Mutating an antibody Fv against a tail fiber assembly protein

Target, a tail fiber assembly protein: MNYFEATQSAYTRTPVRLPEWGDGKYVFWGTLNVPVVTTDESGVESESYEEYSGLCLSDGGGVSPYIATEEESISSDWSVI

Starting Fv: VH: QVQLQESGPGLVKPSETLSLTCTVSGFLSSNDFYHWVRQAPGKGLEWLGVIDVDGDTGYNTPFTSRLTISVDTSKNQFSLKLSSVTAADTAVYYCARDRYFQGLHWGQGTLVTVSS VL: EIVLTQSPDFQSVTPKEKVTITCRASQSIEGFRHWYQQKPDQSPKLLIKHVSELVSGIPSRFSGSGSGTDFTLTINSLEAEDAATYYCQQLNTWTSTFGQGTKLEIK

Folding the sequences together gives this model.
């Protein structure tokens, strides 16, 4: 399936991957708390969290927002899991 | 660490409906899938079905006519109803959670005996 | 419908030996593949996820591998506490199957 079809599959709760990815690497639709670091006028950093809902990548046990590379976005080799 | 706890009657009469509830510590999450699995005495694990927080379900094929899984997000619970039970439905029933497709984490299990 | 067949069904093993348990699918698997350990009167515990990823807190003597229709659990240098029944699982979003189990006993 192409990238557009893969994103629709992920949105409907069926994860997707590319054939070159291992079993632990896949894209799914999820909600994450993403850290945001801000710096005040004195150069002091603080950390807060923002909610992200959308495509997520699981890779090696870690989960993060997914942004396709150019090659991934034009691939027709996506498959459902 | 999340905890899952099964609850319900330990004894059910033949032809009646088996009803169990799983209470999840914390809240039910849209990232997660909630499963029921059973194990007859001395036997292996048998997958029954799955539900998400939107109420979408998948059932093991032999159970599609008898099994209903439901979710109540306000109570952090999901439930199992198995109709028309027989002695073959005697088993330990487990609830479990799969987060991000990372595999199942299991409750303690509860024995349900089907007997007159 | 996918059937998972484990081999062996039962094995009596001497401590410190290597044990290999094989899970074979009846057809090609597109779903996630995991291993669980179950000790008597306990719930199953996740050991290996995604064929080969060791779950945090599981001893490094456990490992997994596989491709296609077959995947394996290996215990290098068996310990007495590893006496248990082991199950493989295939899991798609809306369906799942378990293998029949492999019981390990210590000699």
């Amino acid at each position: 399936m192409n990238y557009f079809e893969a994103t629709q599959s992920a949105y409907t709760r069926t994860p997707v991957r590319l054939p070159e990815w291992g079993d632990g690497k896949y894209v799914f639709w999820g909600t994450l708390n993403v850290p945001v670091v801000t710096t005040d006028e004195s150069g002091v950093e603080s950390e807060s969290y923002e909610e992200y809902s959308g495509l997520c990548l699981s890779d090696g046990g870690g989960v993060s927002p997914y942004i396709a590379t150019e090659e991934e976005s034009i691939s027709s080799d996506w498959s459902v899991i | 660490q999340v905890q899952l706890q099964e609850s319900g009657p330990g004894l059910v009469k033949p032809s009646e409906t088996l009803s169990l509830t799983c209470t999840v510590s914390g809240f039910l999450s849209s990232n997660d899938f909630y499963h029921w699995v059973r194990q007859a005495p001395g036997k292996g694990l048998e997958w029954l079905g799955v539900i998400d927080v939107d109420g979408d379900t998948g059932y093991n094929t032999p159970f599609t006519s008898r099994l209903t899984i439901s979710v109540d997000t306000s109570k952090n619970q999901f439930s199992l109803k198995l109709s028309s039970v027989t002695a073959a439905d005697t088993a330990v029933y487990y609830c479990a959670r799969d987060r991000y497709f990372q595999g199942l984490h299991w409750g303690q299990g509860t024995l349900v005996t089907v007997s007159s | 419908e996918i059937v998972l067949t484990q081999s062996p069904d039962f094995q009596s093993v001497t401590p410190k030996e290597k044990v290999t348990i094989t899970c074979r699918a009846s057809q090609s698997i597109e779903g996630f593949r995991h291993w669980y350990q179950q000790k008597p009167d306990q719930s199953p515990k996740l050991l290996i996820k995604h064929v080969s990823e060791l779950v945090s807190g599981i001893p490094s003597r456990f490992s997994g591998s596989g491709s296609g229709t077959d995947f394996t659990l290996t215990i290098n240098s068996l310990e007495a506490e590893d006496a248990a029944t082991y199950y493989c699982q295939q899991l798609n979003t809306w369906t799942s199957t378990f293998g029949q189990g492999t019981k390990l006993e210590i000699k």

Binder residues are marked HC (heavy chain) or LC (light chain), and unmarked residues are the target's. Numbering is sequential along each chain.

The site combines strand residues Tyr26 and Phe28 with loop residues Arg13, Pro15, Asp23 and Ile81. At the start, HC Phe101 and LC Phe32 lie against Pro15 and Tyr26, HC Phe33 meets Arg13, and LC Arg33 pairs with Asp23. Every structure here, and every gain, loss or tie, is computed rather than measured.

Mutant 1. HC Ser30 makes a backbone hydrogen bond to Arg13, while LC Leu91 has no consistent target contact. Is HC S30T with LC L91Y a downgrade from the starting design? Result: No, it is a predicted upgrade and becomes the current lead. HC Thr30 only grazes Arg13 and Thr31, and LC Tyr91 finds no stable partner. The contacts do not explain the gain.

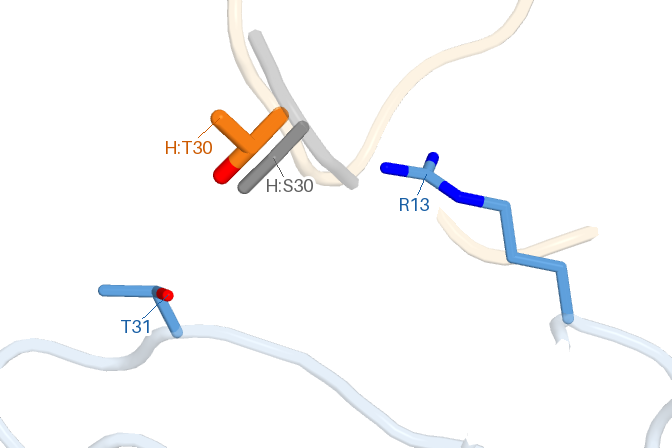
HC S30T near Arg13 and Thr31, with the old side chain gray, the new one orange and target residues blue. Throughout, dashed lines are the polar contacts of just the one model drawn; some don't hold up in repeat predictions, and the text doesn't count them.

Mutant 2. HC Tyr100 rests on Phe28 and Val63 and makes a backbone hydrogen bond to Tyr26. LC Val51 meets Asp23, and LC Glu53 brushes Gly24, Gly60 and Gly61. Is binding up, down or flat with HC Y100S, LC V51P and LC E53H? Result: Far down, by prediction. No reliable binding position emerges. Proline may distort LC CDR2, but the three effects cannot be separated.

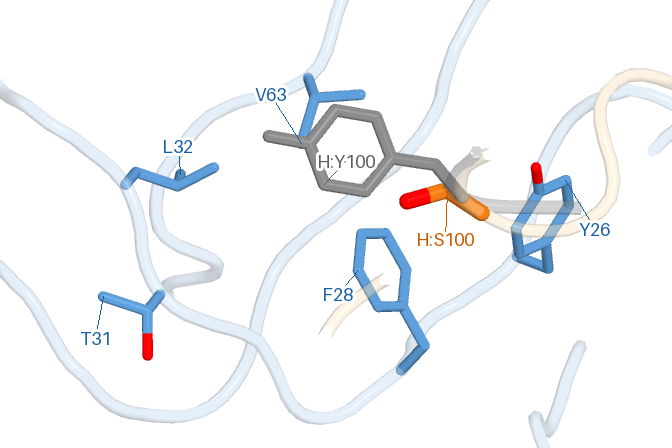
HC Y100S, overlaid on the earlier pose, near Tyr26, Phe28 and Val63.

Mutant 3. HC Y100E alone replaces that same tyrosine, which lies against Phe28 and Val63. Should we expect it to leave binding intact, or change it? Result: Change it for the better, as modelled, making this the current lead. HC Glu100 keeps the backbone bond to Tyr26 and the packing against Phe28 but gives up Val63. The ring therefore seems dispensable, though why glutamate does better is unclear.

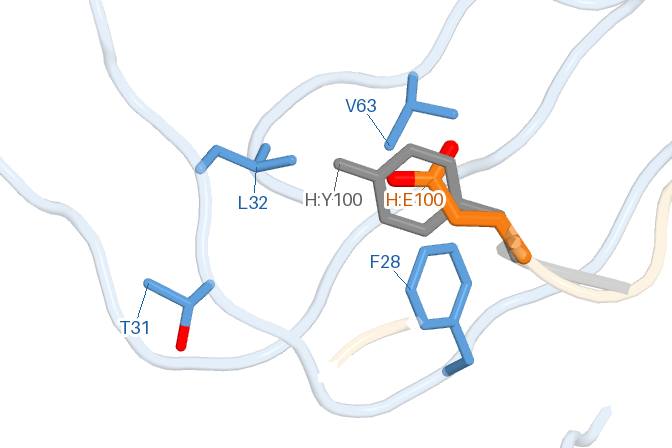
HC Y100E beside Phe28, Thr31, Leu32 and Val63.

Mutant 4. HC Gln102 hydrogen-bonds to Tyr26 and Ser58, LC Glu53 skims Gly24 and Gly60, and LC Thr93 leans on Arg13 and bonds to its backbone. What happens to binding with HC Q102E, LC E53Q and LC T93Q? Result: It is predicted to rise greatly, and all three mutations join the current lead. LC Gln93 packs against Val80 and Ile81, with a backbone-to-backbone hydrogen bond to Ile81, while HC Glu102 and LC Gln53 make only glancing contact. HC Asp52 gains packing against Arg13 and LC Trp94 a hydrogen bond to Thr14, though LC Glu30 loses a salt bridge to Arg17. A better-seated LC CDR3 may be the reason, but no single mutation can be credited.

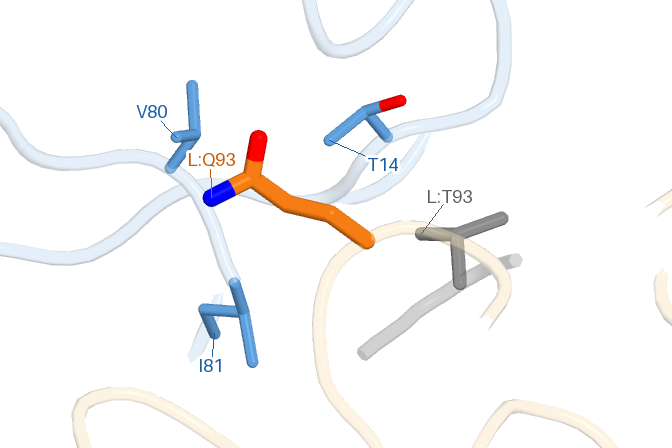
LC T93Q near Thr14, Val80 and Ile81, with the old binder overlaid on the new pose.

Mutant 5. LC Asn92 just reaches Val80 and Ile81. Does LC N92W rate as positive, negative or null for affinity? Result: Null, by prediction, so it is not carried forward. LC Trp92 settles against Ile81 while LC Gln93 loses its packing there, so one contact may simply replace another.

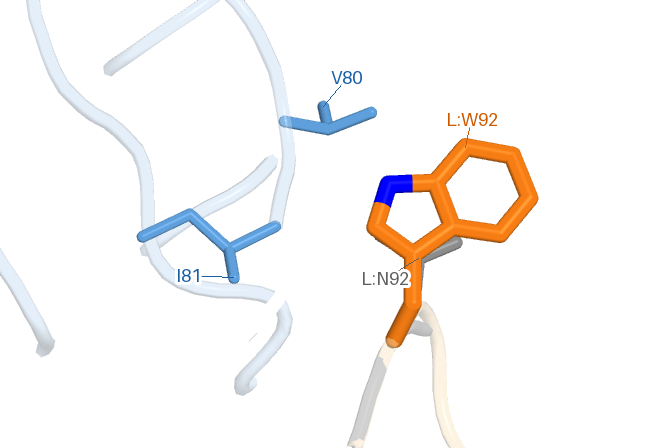
LC N92W beside Val80 and Ile81.

Mutant 6. LC Trp94 lies against Arg13 and hydrogen-bonds to Thr14. Is LC W94Q expected to keep, gain or lose binding? Result: It is expected to lose binding. LC Gln94 holds no lasting contact with the target. Glutamine can form hydrogen bonds, but probably cannot replace the broad, flat face that an indole ring offers arginine.

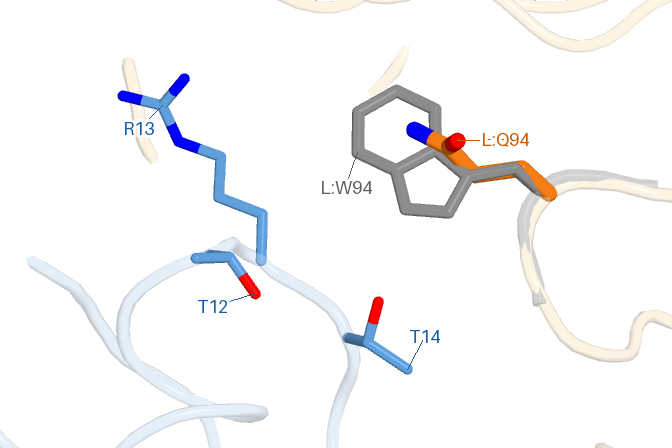
LC W94Q near Thr12, Arg13 and Thr14.

Mutant 7. HC Phe101 sits among Pro15, Tyr26 and Phe28, HC Glu102 grazes Tyr26 and Ser58, and LC Glu30 makes a backbone hydrogen bond to Arg17. Should HC F101L, HC E102S and LC E30Y together be considered a downgrade from the current lead? Result: Yes, a large predicted downgrade. The Fv can no longer be placed with confidence. Losing a ring from the aromatic cluster is a plausible cause, though the other mutations may contribute.

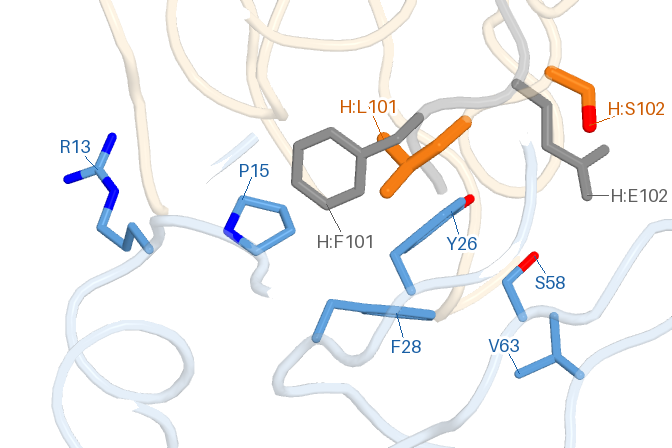
HC F101L and HC E102S near Pro15, Tyr26, Phe28 and Ser58.

Mutant 8. HC Val53 brushes Arg13, LC Gly31 makes a backbone hydrogen bond to Arg17, and LC Arg33 forms a salt bridge with Asp23. Up, down or flat: how do HC V53Y, LC G31Q and LC R33Y affect binding? Result: Predicted binding is sharply down. The complex is too uncertain to assign contacts. Removing the charge that faces Asp23 could be responsible, as could crowding where the glycine was.

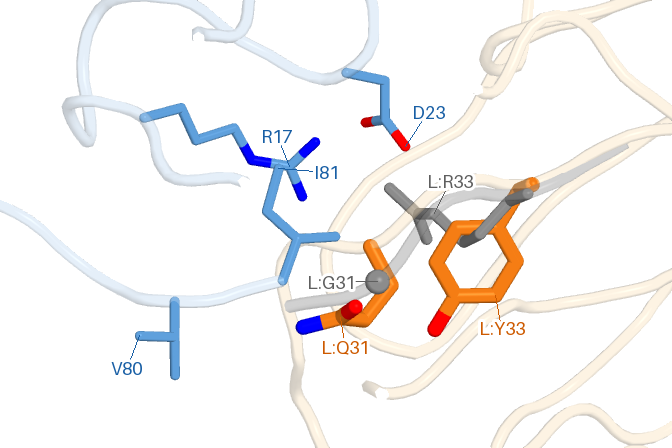
LC G31Q and LC R33Y, overlaid on the earlier pose, near Arg17, Asp23 and Ile81.

Mutant 9. LC Phe32 contacts Pro15, Tyr26 and Ile81, and LC His50 rests against Asp23, Gly24 and Tyr26. Would LC F32D with LC H50W leave binding intact, or change it? Result: Change it, much for the worse in the prediction. No dependable arrangement is found. Aspartate would put a charge on a largely nonpolar patch and tryptophan may be too bulky, but neither is tested alone.

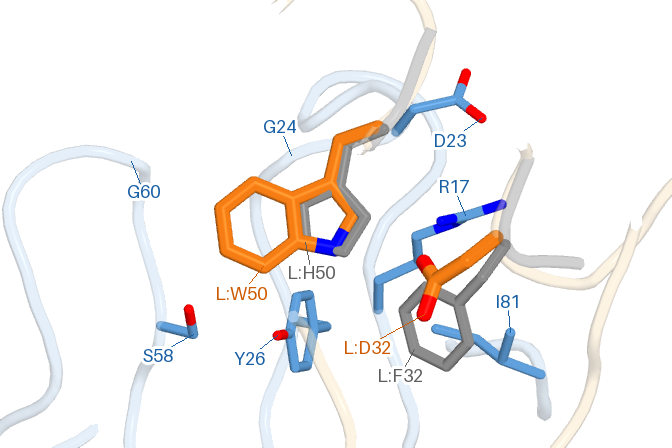
LC F32D and LC H50W, overlaid on the earlier pose, near Asp23, Gly24, Tyr26 and Ile81.

Mutant 10. HC Asp54 forms a salt bridge with Arg13. What happens to binding with HC D54W? Result: It is predicted to stay about level, and the current lead stands. HC Trp54 packs against Arg13 and Trp29, LC Trp94 gains a hydrogen bond to the Arg13 backbone, and HC Asp52 loses its packing against Arg13. The new contacts may roughly repay the lost salt bridge.

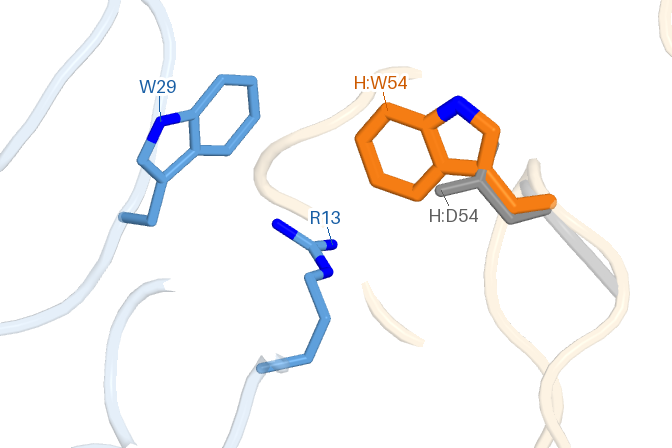
HC D54W beside Arg13 and Trp29.

Mutant 11. The ring of LC Phe32 spans Pro15, Tyr26 and Ile81. Is LC F32I positive, negative or null for affinity? Result: Negative, as computed. LC Ile32 keeps only Ile81, and LC Gln93 stops packing against that residue, although HC Glu102 gains hydrogen bonds to Tyr26 and Ser58. Being hydrophobic seems insufficient here without the ring's reach and shape.

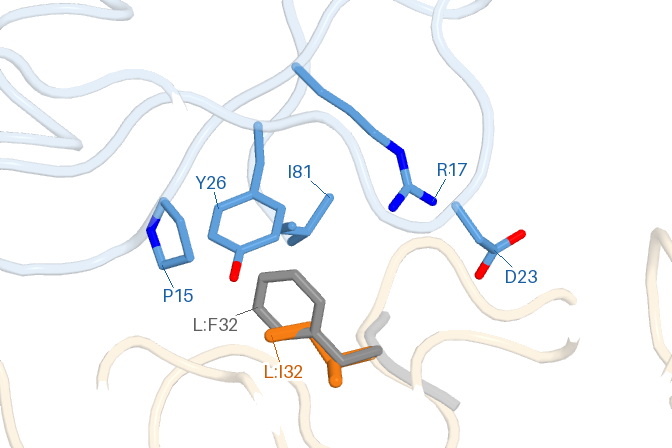
LC F32I near Pro15, Tyr26 and Ile81.

Mutant 12. LC Gly31 has a backbone hydrogen bond to Arg17. Should LC G31I keep, gain or lose binding? Result: It is expected to lose a great deal. The Fv has no well-defined placement on the target. A branched side chain may not fit, or the loop may need a backbone shape that favors glycine. Either would be consistent with mutant 8.

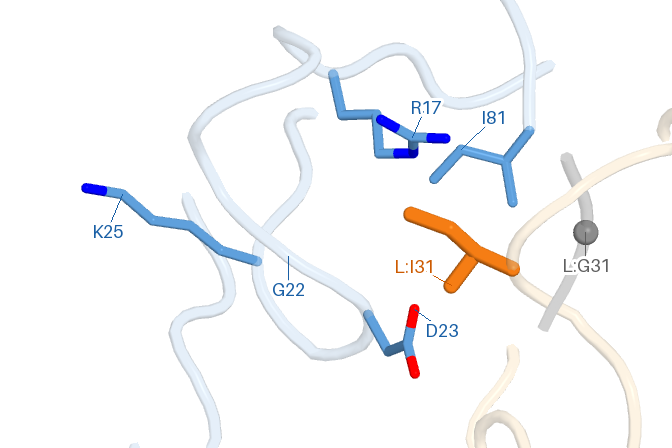
LC G31I near Arg17, Gly22, Asp23 and Lys25.

Mutant 13. HC Thr30 skims Arg13 and Thr31, HC Asp52 both packs and forms a salt bridge with Arg13, and LC Trp94 engages Arg13 and Thr14. Are HC T30Y, HC D52Q and LC W94N a downgrade from the current lead? Result: Yes, a predicted downgrade. HC Tyr30 and HC Gln52 both pack against and hydrogen-bond to Arg13, the tyrosine also reaching Trp29 and Gly30, and LC Glu30 regains its salt bridge to Arg17. However, LC Asn94 has no stable contact, HC Phe33 loses its packing against Arg13, and LC Gln93 its packing against Val80 and Ile81. These losses, with the missing HC Asp52 salt bridge, apparently outweigh the additions.

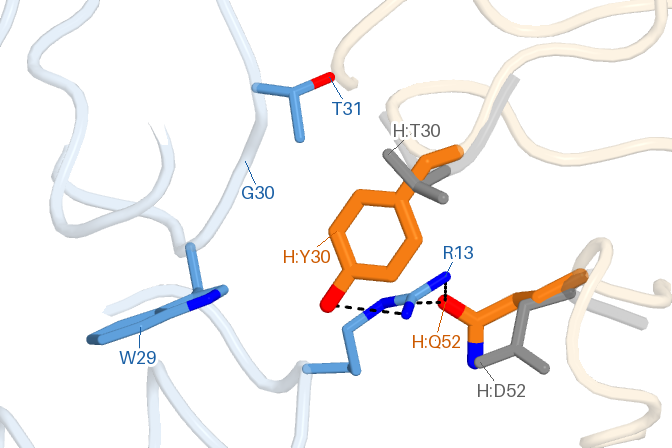
HC T30Y and HC D52Q near Arg13, Trp29, Gly30 and Thr31.

Mutant 14. HC Glu102 lightly touches Tyr26 and Ser58, LC Glu30 has a backbone bond to Arg17, and LC Trp94 meets Arg13 and Thr14. Is binding up, down or flat with HC E102D, LC E30D and LC W94Q? Result: Steeply down, as modelled. The Fv shifts on the target. LC Asp30 forms a salt bridge with Arg17, but HC Asp102 and LC Gln94 lack consistent contacts, and LC Gln93 no longer packs against Ile81. The drop exceeds that of LC W94Q alone, suggesting that one or both shortened acids add to the cost.

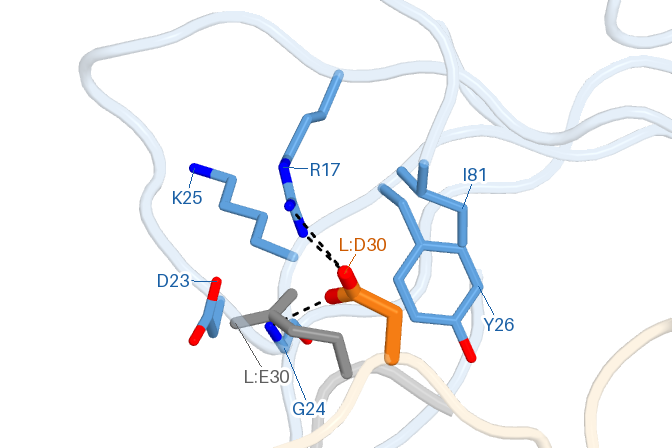
LC E30D near Arg17, Asp23 and Tyr26, with the old binder overlaid on the new pose.

Mutant 15. HC D54K replaces an aspartate that is paired with Arg13. Should we expect binding to stay intact, or change? Result: A large change for the worse is predicted. No trustworthy complex emerges. Since uncharged tryptophan is tolerated here, repulsion between lysine and Arg13 is a likelier cause than the lost salt bridge alone.

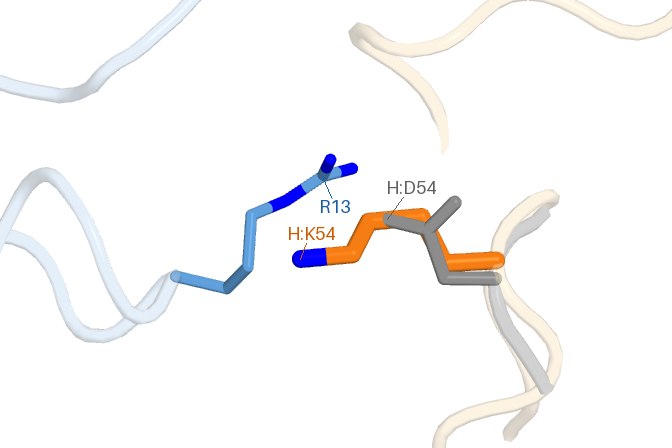
HC D54K beside Arg13.

The best design overall is mutant 4, which carries HC S30T, Y100E and Q102E with LC E53Q, L91Y and T93Q. It is predicted to bind far better than the start, and its interface is modelled with confidence.

Final Fv: VH: QVQLQESGPGLVKPSETLSLTCTVSGFLSTNDFYHWVRQAPGKGLEWLGVIDVDGDTGYNTPFTSRLTISVDTSKNQFSLKLSSVTAADTAVYYCARDREFEGLHWGQGTLVTVSS VL: EIVLTQSPDFQSVTPKEKVTITCRASQSIEGFRHWYQQKPDQSPKLLIKHVSQLVSGIPSRFSGSGSGTDFTLTINSLEAEDAATYYCQQYNQWTSTFGQGTKLEIK

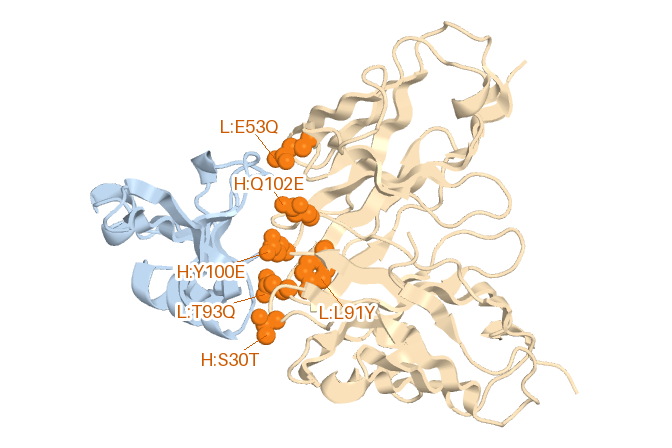
The whole final complex, with the target pale blue, the binder pale orange and side chains that differ from the start as orange spheres.

What does this target want from a binder? The predictions favor surrounding Arg13 with acids and rings: HC Asp52, HC Asp54, HC Phe33 and LC Trp94. They also favor aromatic side chains across Pro15, Tyr26 and Phe28, supplied by HC Phe101 and LC Phe32, along with glycine at LC 31 beside Arg17. LC Arg33 and LC His50 meet Asp23, and LC Gln93 reaches Val80 and Ile81. Single mutations support the choices at LC 31, 32 and 94, while the case for most others rests on contacts and combined changes.

There is latitude at HC 100, where glutamate is favored over tyrosine, and at HC 54 and LC 92, where tryptophan adds packing without a predicted gain. The predictions argue against a positive charge at HC 54, bulk at LC 31, and giving up the rings at LC 32 and LC 94.